Tuning a nanobody against a bacterial iron-molybdenum cofactor biosynthesis protein

A glutamate projected from a helix at this site, its charged side chain close to leucines and an alanine, with a short strand alongside. The target was a bacterial dinitrogenase iron-molybdenum cofactor biosynthesis domain-containing protein, possibly just one domain of it, and the binder was a 118-residue nanobody.

Target sequence: MAQQKIAFVTDDGSTISAHFGRAMYYEICTLDGPTVVSRERVPKAGHHSQGQHGHAEEHHHGHGHDHGSMISPISDCAVLVARGMGMGAHNALRAMGITPILADDQTIDAALEKYLAGSLATNERRLHDHGPGHNHRN

Starting nanobody: EVQLQASGGGLVQPGGSLRLSCAASGITVSGYINSWYRQAPGKQREVVATIFPSGATKYQDSVEGRFTISRDMAKNTVYLQMNSLKPEDTAVYFCNAVSLSPISEQYWGQGTQVTVSS

Structure prediction before any mutation:
């Protein structure tokens, strides 16, 4: 009866990004029971394109990463789904009351079906203690 | 044209069983989320059981363990087996098919009455 919103990070509206911080969009699904009432792609405000050019993001400025502007577009979502995320972003989502799920599923549709069925679970290995931009070969 | 034809309702005593059928044409049931809803007099329509394209199922708490949703791919039909029926299960039952994409693909069957009374 009550509607719920769930967000996915994506670059194409179909596949789930492995990188929460670098993803260009949210795909926001509004749900009513087993029904997807609406689905919209929203630009991820404040996303950083630094992995493309020499502006390094490997060392975030200051204490606690500045995720507020990035997360505000999904503040009314109960859940955020990604295939990879740094600990800072994970903590920021939880602080805003948004449950992060780190899915193995590659497509939004596959993960969404599991979510509706109550079987979507986090793979903890997809949670990183550090964001992209280090000398890790991903 | 897409049609969902629900059948199998009737009058049954408490503790009895019924099987509802939802025969689909114009869609393949395994490509959709298929649900049974019910609506009792004066109440809002509520989802009772769902079967997903993967075959996973989900039930309302009040019917779990008593009702089973299933499908027969050869007959393109979704079933609701209702066992240990109670007076509170009395309602009009509707089958529904919906895609994971935007709501532009949602279909409803006509209702079939289930009455549980001594």
């Amino acid at each position: 009866m009550a509607q719920q919103k769930i967000a996915f990070v994506t670059d194409d509206g179909s596949t789930i990004s492995a990188h929460f911080g670098r993803a260009m969009y949210y795909e926001i699904c509004t749900l009513d029971g087993p029904t997807v009432v609406s689905r919209e792609r929203v630009p991820k405000a404040g996303h950083h394109s630094q992995g493309q050019h020499g502006h390094a993001e490997e060392h975030h400025h200051g204490h606690g990463h500045d995720h507020g502007s990035m997360i505000s577009p999904i503040s009314d979502c109960a859940v955020l789904v990604a295939r990879g995320m740094g600990m800072g972003a994970h903590n920021a989502l939880r602080a805003m009351g948004i449950t992060p799920i780190l899915a193995d599923d590659q497509t939004i549709d596959a993960a969404l079906e599991k979510y509706l069925a109550g079987s979507l679970a986090t793979n903890e290995r997809r949670l990183h203690d550090h964001g992209p931009g280090h000398n890790h070969r991903n | 044209e897409v049609q969902l034809q629900a059948s199998g309702g009737g009058l049954v005593q408490p503790g009895g069983s019924l099987r509802l059928s939802c025969a689909a044409s114009g869609i393949t049931v395994s490509g959709y989320i298929n649900s049974w809803y019910r609506q009792a007099p004066g109440k809002q329509r509520e989802v009772v059981a769902t079967i997903f394209p993967s075959g996973a199922t989900k039930y309302q708490d009040s019917v779990e363990g008593r009702f089973t949703i299933s499908r027969d791919m050869a007959k393109n039909t979704v079933y609701l087996q209702m066992n240990s029926l109670k007076p509170e299960d009395t309602a009009v039952y509707f089958c529904n098919a919906v895609s994971l994409s935007p709501i532009s693909e949602q279909y409803w069957g006509q209702g079939t009455q289930v009455t549980v009374s001594s």

Every binding outcome here came from evaluating predicted structures, so neither structures nor outcomes were measured. Residues were numbered sequentially along each chain, without an antibody scheme. Each mutant was built from the best design so far and compared with it.

The first swap was P53T in CDR2, where the proline rested against target Glu113. It was predicted to leave binding about unchanged and was not kept. Thr53 hydrogen-bonded to Glu113 through both backbone and side chain, but binder Ser54 lost its side-chain bond to that glutamate, so gain and loss may have cancelled.

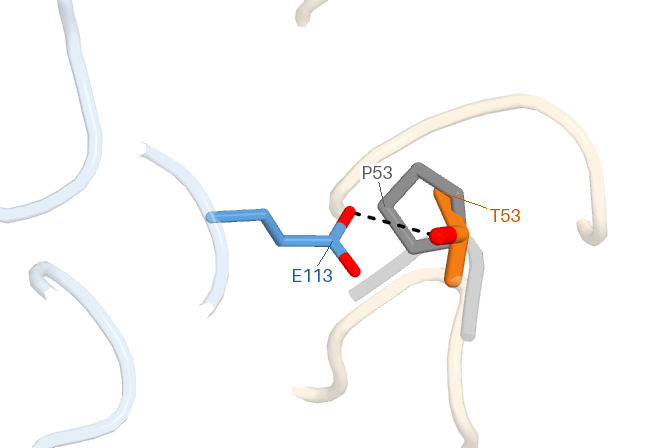
P53T beside Glu113, with the old side chain gray, the new one orange and the target residue blue. Each close-up shows one of several predicted models, with close polar atoms joined by dashes; the text follows the consensus of the predictions, so the two can differ.

The next mutant paired P53T with V98Q, replacing a CDR3 valine that touched target Thr35. The pair was predicted to improve binding and became the best design so far. Thr53 behaved as before, Gln98 hydrogen-bonded to the backbone of target Val36, and binder Leu100 gained contact with that valine. Since P53T alone had been neutral, the glutamine probably made the difference, its amide reaching a strand backbone that valine's side chain could not bond with.

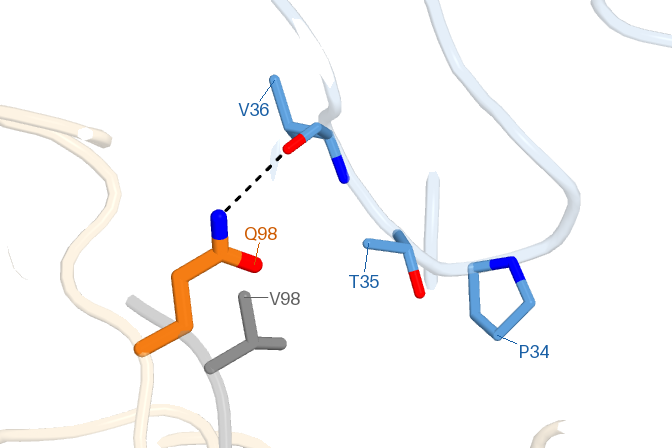
V98Q with target Pro34, Thr35 and Val36.

In CDR1, I33N replaced an isoleucine lying against target Glu113. This was predicted to impair binding severely. Asn33 only grazed target Glu113 and Leu116, and binder Leu100 lost contact with target Asp109. A smaller, polar side chain probably filled this space poorly.

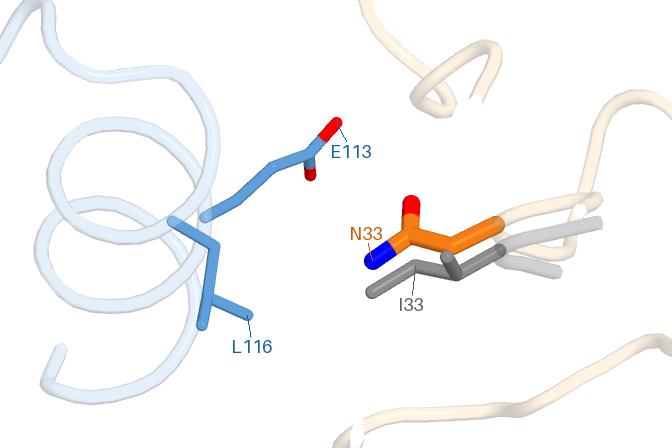
I33N with target Glu113 and Leu116.

I33L and T53R changed two neighbors of target Glu113, the isoleucine that leaned on it and the threonine that bonded to it. Together they impaired predicted binding. Leu33 kept its contact and Arg53 made a salt bridge, but the threonine's hydrogen bonds disappeared, as did binder Leu100's contact with target Val36. Charge pairing apparently did not cover the losses, though either swap could have been responsible.

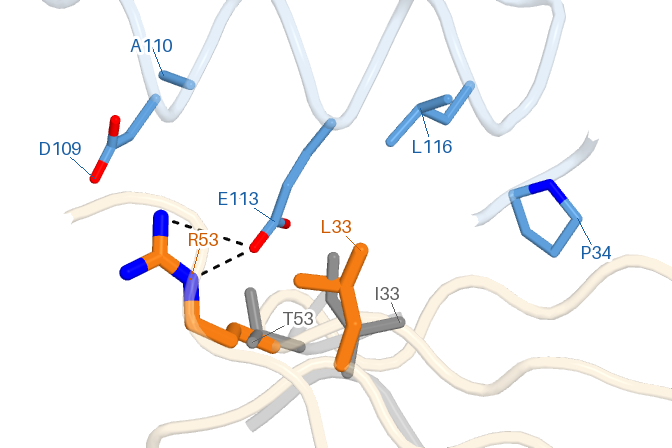
T53R and I33L with target Pro34, Asp109, Ala110, Glu113 and Leu116.

I33P again replaced the isoleucine next to target Glu113, and was predicted to impair binding. Proline hardly reached the glutamate, and binder Leu100 came away from target Val36. Isoleucine's shape may have helped support the surrounding binding surface.

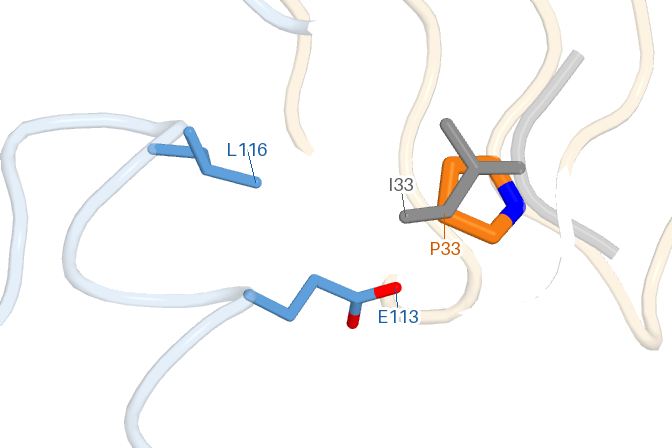
I33P with target Glu113 and Leu116.

K58Y and L100Y came together. Binder Lys58 had hydrogen-bonded to the backbone of target Leu116, while Leu100 sat among target Val36, Asp109 and Leu112 and bonded through its backbone to Arg39. The mutant was predicted to impair binding greatly. No reliable pose emerged, so crowding by the larger ring at position 100 was only a possibility.

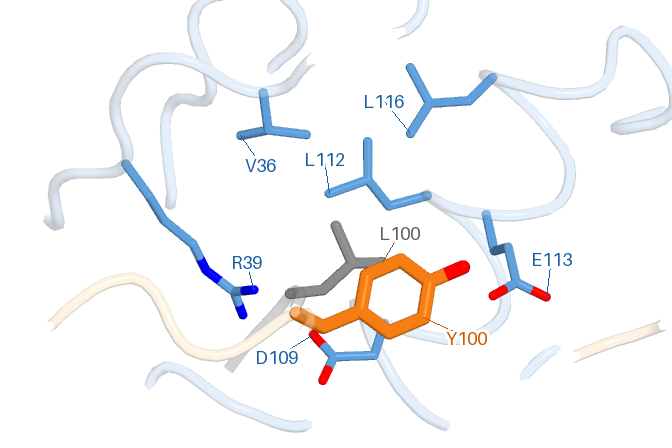
L100Y laid onto the earlier pose, with target Val36, Arg39, Asp109, Leu112, Glu113 and Leu116.

F52N with I103V altered contacts on both sides of the site. Binder Phe52 had covered Glu113, Leu116 and Ala117 on the target helix, and Ile103 had lain along Val36, Ser38 and Arg39 on the target strand. Predicted binding was badly impaired, and the nanobody could not be placed with confidence. Losing nonpolar surface in both places was a plausible cause.

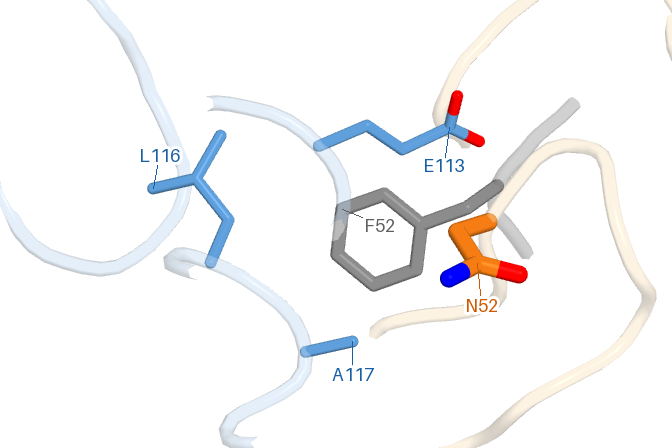
F52N with target Glu113, Leu116 and Ala117.

F52Y alone added a hydroxyl to the ring covering that helix patch. The swap was predicted to impair binding. Tyr52 kept the ring's contacts and added a hydrogen bond to the backbone of target Leu116, while binder Ile103 lost target Ser38. The contacts did not clearly explain the result, though the cost of stripping water from the hydroxyl may have contributed.

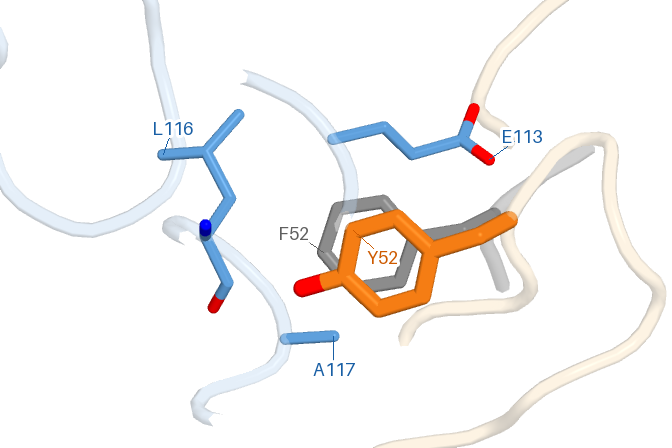
F52Y with target Glu113, Leu116 and Ala117.

F52V and L100V put valines in place of the ring on the target helix and the leucine between helix and strand. A large impairment of binding was predicted. Val52 no longer reached target Leu116, and binder Lys58 lost its bond there. Val100 kept the leucine's partners and added target Glu113, while binder Tyr37 picked up target Pro34. The losses suggested that valine was too short at position 52, although neither swap was isolated.

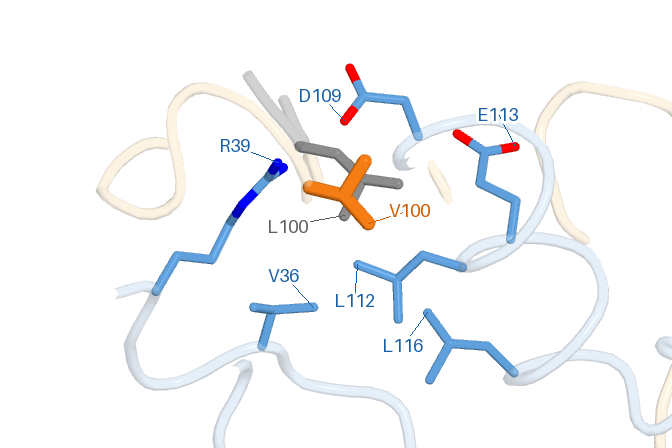
L100V with target Val36, Arg39, Asp109, Leu112, Glu113 and Leu116.

F52M and L100F changed the same binder residues, which had touched target Leu116 and Leu112, respectively, among others. They were predicted to impair binding sharply, leaving no trustworthy pose. Both replacements were hydrophobic, so shape probably mattered at one position or both.

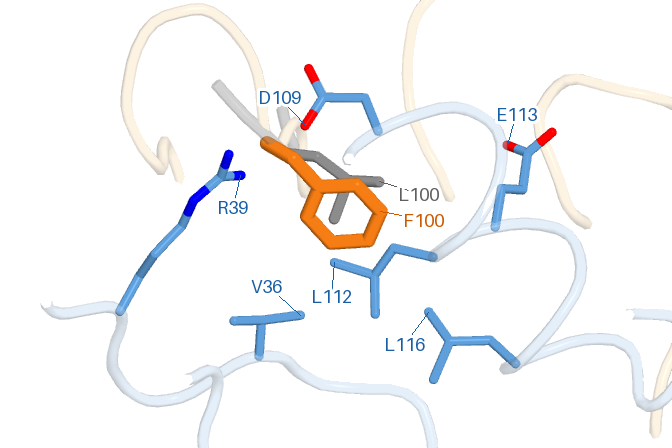
L100F with target Val36, Arg39, Asp109, Leu112, Glu113 and Leu116.

F52I replaced the helix-facing ring alongside S101I, at a CDR3 serine that only brushed target Arg39 and Asp109. This combination strongly impaired predicted binding. The pose was too uncertain to read, but the result fitted a preference for phenylalanine at position 52, without clearing S101I.

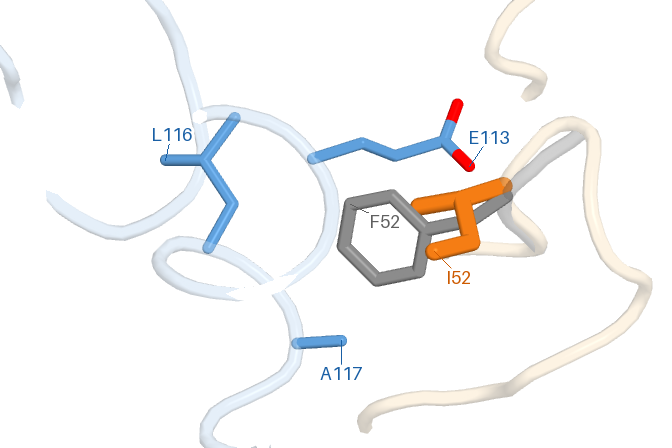
F52I laid onto the earlier pose, with target Glu113, Leu116 and Ala117.

K58V replaced the lysine bonded to the backbone of target Leu116, and Q106L replaced a CDR3 glutamine with no consistent target partner. The mutant was predicted to improve binding, and both swaps were carried forward. Val58 settled against target Ala117 and Leu106 against target Thr35. Binder Tyr37 gained a hydrogen bond to the backbone of target Asp32, and binder Gln44 and Thr50 met target Met1 and Pro34, respectively, although binder Ile103 lost target Ser38. Trading flexible polar side chains for nonpolar ones may have seated the nanobody more closely, but the credit belonged to the pair.

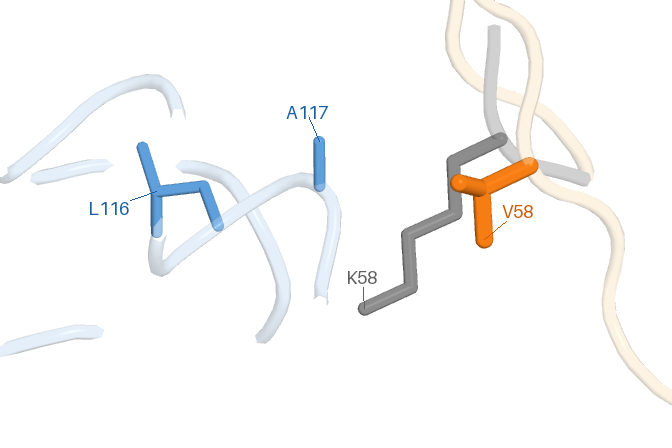
K58V with target Leu116 and Ala117.

I33M and L100V followed. Binder Ile33 had touched target Glu113, and Leu100 now contacted target Val36, Asp109, Leu112 and Glu113. These swaps were predicted to impair binding heavily. With no dependable pose, the cause stayed unclear, though both mutants containing L100V had now fared poorly.

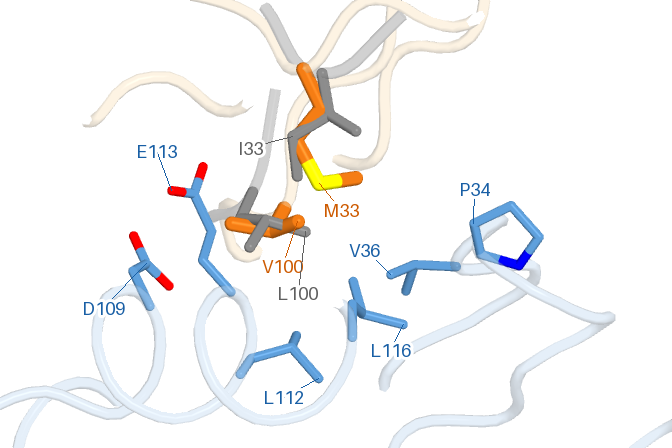
L100V and I33M with target Pro34, Val36, Asp109, Leu112, Glu113 and Leu116.

S101D and L106W replaced the serine skimming target Arg39 and Asp109 and the leucine on target Thr35. The prediction was for greatly impaired binding. Asp101 only grazed Arg39, while Trp106 reached target Thr35 and Val37. Binder Tyr37 and Asn96 lost hydrogen bonds to target Asp32 and Thr35, respectively, and binder Gln44 left target Met1. The bulky indole may have pushed that region apart, or the new carboxylate may have been repelled by Asp109.

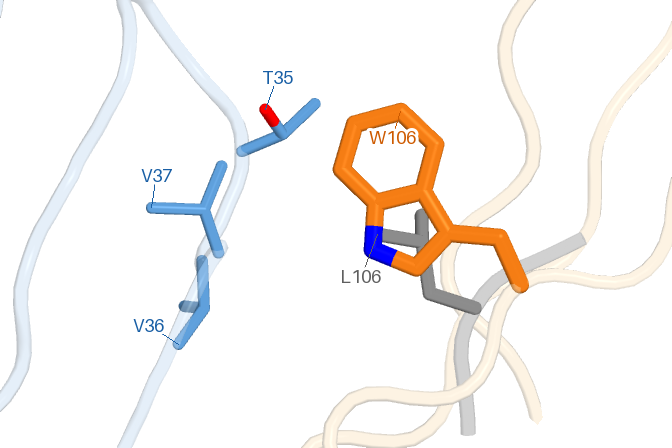
L106W with target Thr35, Val36 and Val37.

T53R came with Q98V. Binder Thr53 had bonded to target Glu113, while Gln98 at this stage bonded to the backbones of target Pro34 and Val36 and touched Thr35. The pair was predicted to impair binding severely, and no convincing pose was found. Disrupting hydrogen bonds to helix and strand at once was a likely reason.

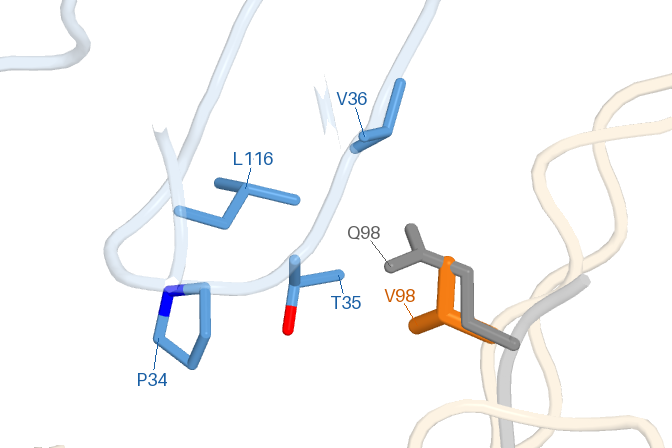
Q98V with target Pro34, Thr35, Val36 and Leu116.

P102N changed a CDR3 proline that made only glancing contact with target Ser14. It was predicted to improve binding and was kept. Asn102 had no stable target partner. Binder Ile103 regained target Ser38, while binder Ile33, Tyr37 and Gln44 lost their respective contacts with target Glu113, Asp32 and Met1. These changes did not explain the gain, though removing proline may have let the loop relax.

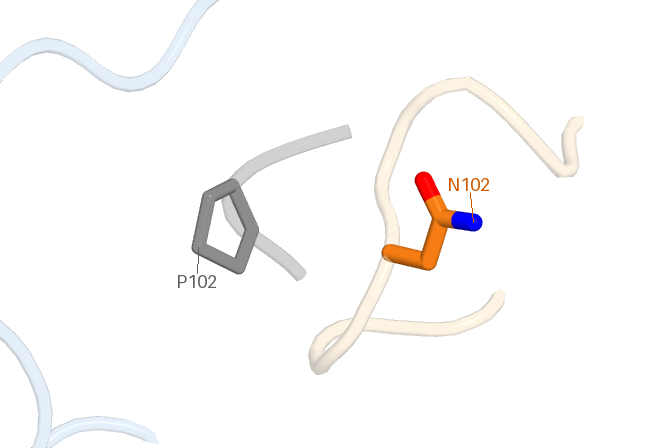
P102N, with the old binder laid onto the new pose.

F52K and I103D put charged side chains in place of the ring over target Glu113, Leu116 and Ala117 and the isoleucine along target Val36, Ser38 and Arg39. The two swaps were predicted to impair binding drastically and were dropped. The model gave no reliable placement from which to read new contacts. Each new charge had a potential opposite partner nearby, target Glu113 or Arg39, but that probably could not make up for the nonpolar contact lost at one position or both.

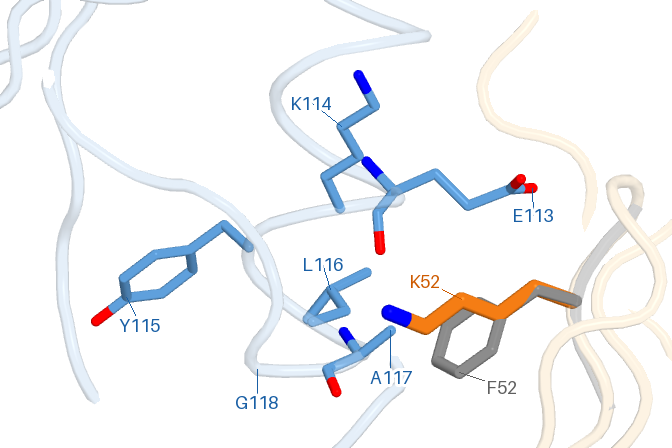
F52K laid onto the earlier pose, with target Glu113, Lys114, Tyr115, Leu116, Ala117 and Gly118.

The mutant that added P102N was the best design overall. It carried P53T, K58V, V98Q, P102N and Q106L, had a confidently modelled interface, and was predicted to bind far better than the starting nanobody.

Final nanobody: EVQLQASGGGLVQPGGSLRLSCAASGITVSGYINSWYRQAPGKQREVVATIFTSGATVYQDSVEGRFTISRDMAKNTVYLQMNSLKPEDTAVYFCNAQSLSNISELYWGQGTQVTVSS

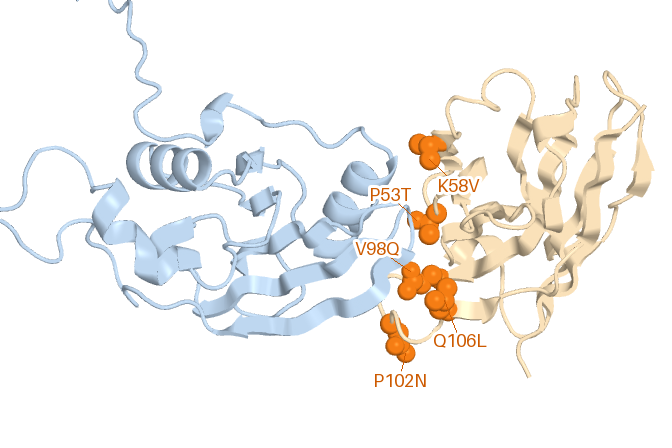
The final complex, with the target pale blue, the binder pale orange and side chains that differ from the start as orange spheres.

For this target, the predictions favored a binder that held helix and strand together. On the helix, that meant phenylalanine at binder position 52 over target Glu113, Leu116 and Ala117, small hydrogen-bonding residues at 53 and 54 beside Glu113, and valine at 58 against Ala117. On the strand, it meant a glutamine at binder position 98 reaching the backbone of target Val36, and isoleucine at 103 along target Val36, Ser38 and Arg39. A medium-sized aliphatic residue, binder Leu100, bridged the two surfaces, while binder Tyr37, Val47 and Thr50 gathered around target Pro34, with the tyrosine also bonding to target Thr35.

The predictions also favored keeping binder Ile33 and using asparagine at 102, although neither held a steady contact in the final model. Leucine at 106 was supported only together with Val58. The changes to avoid were replacing Phe52 or Ile33 and, on the evidence of paired swaps only, resizing Leu100, introducing Arg53 or Asp103, or combining Asp101 with Trp106. An added hydrogen bond or salt bridge did not by itself ensure better predicted binding.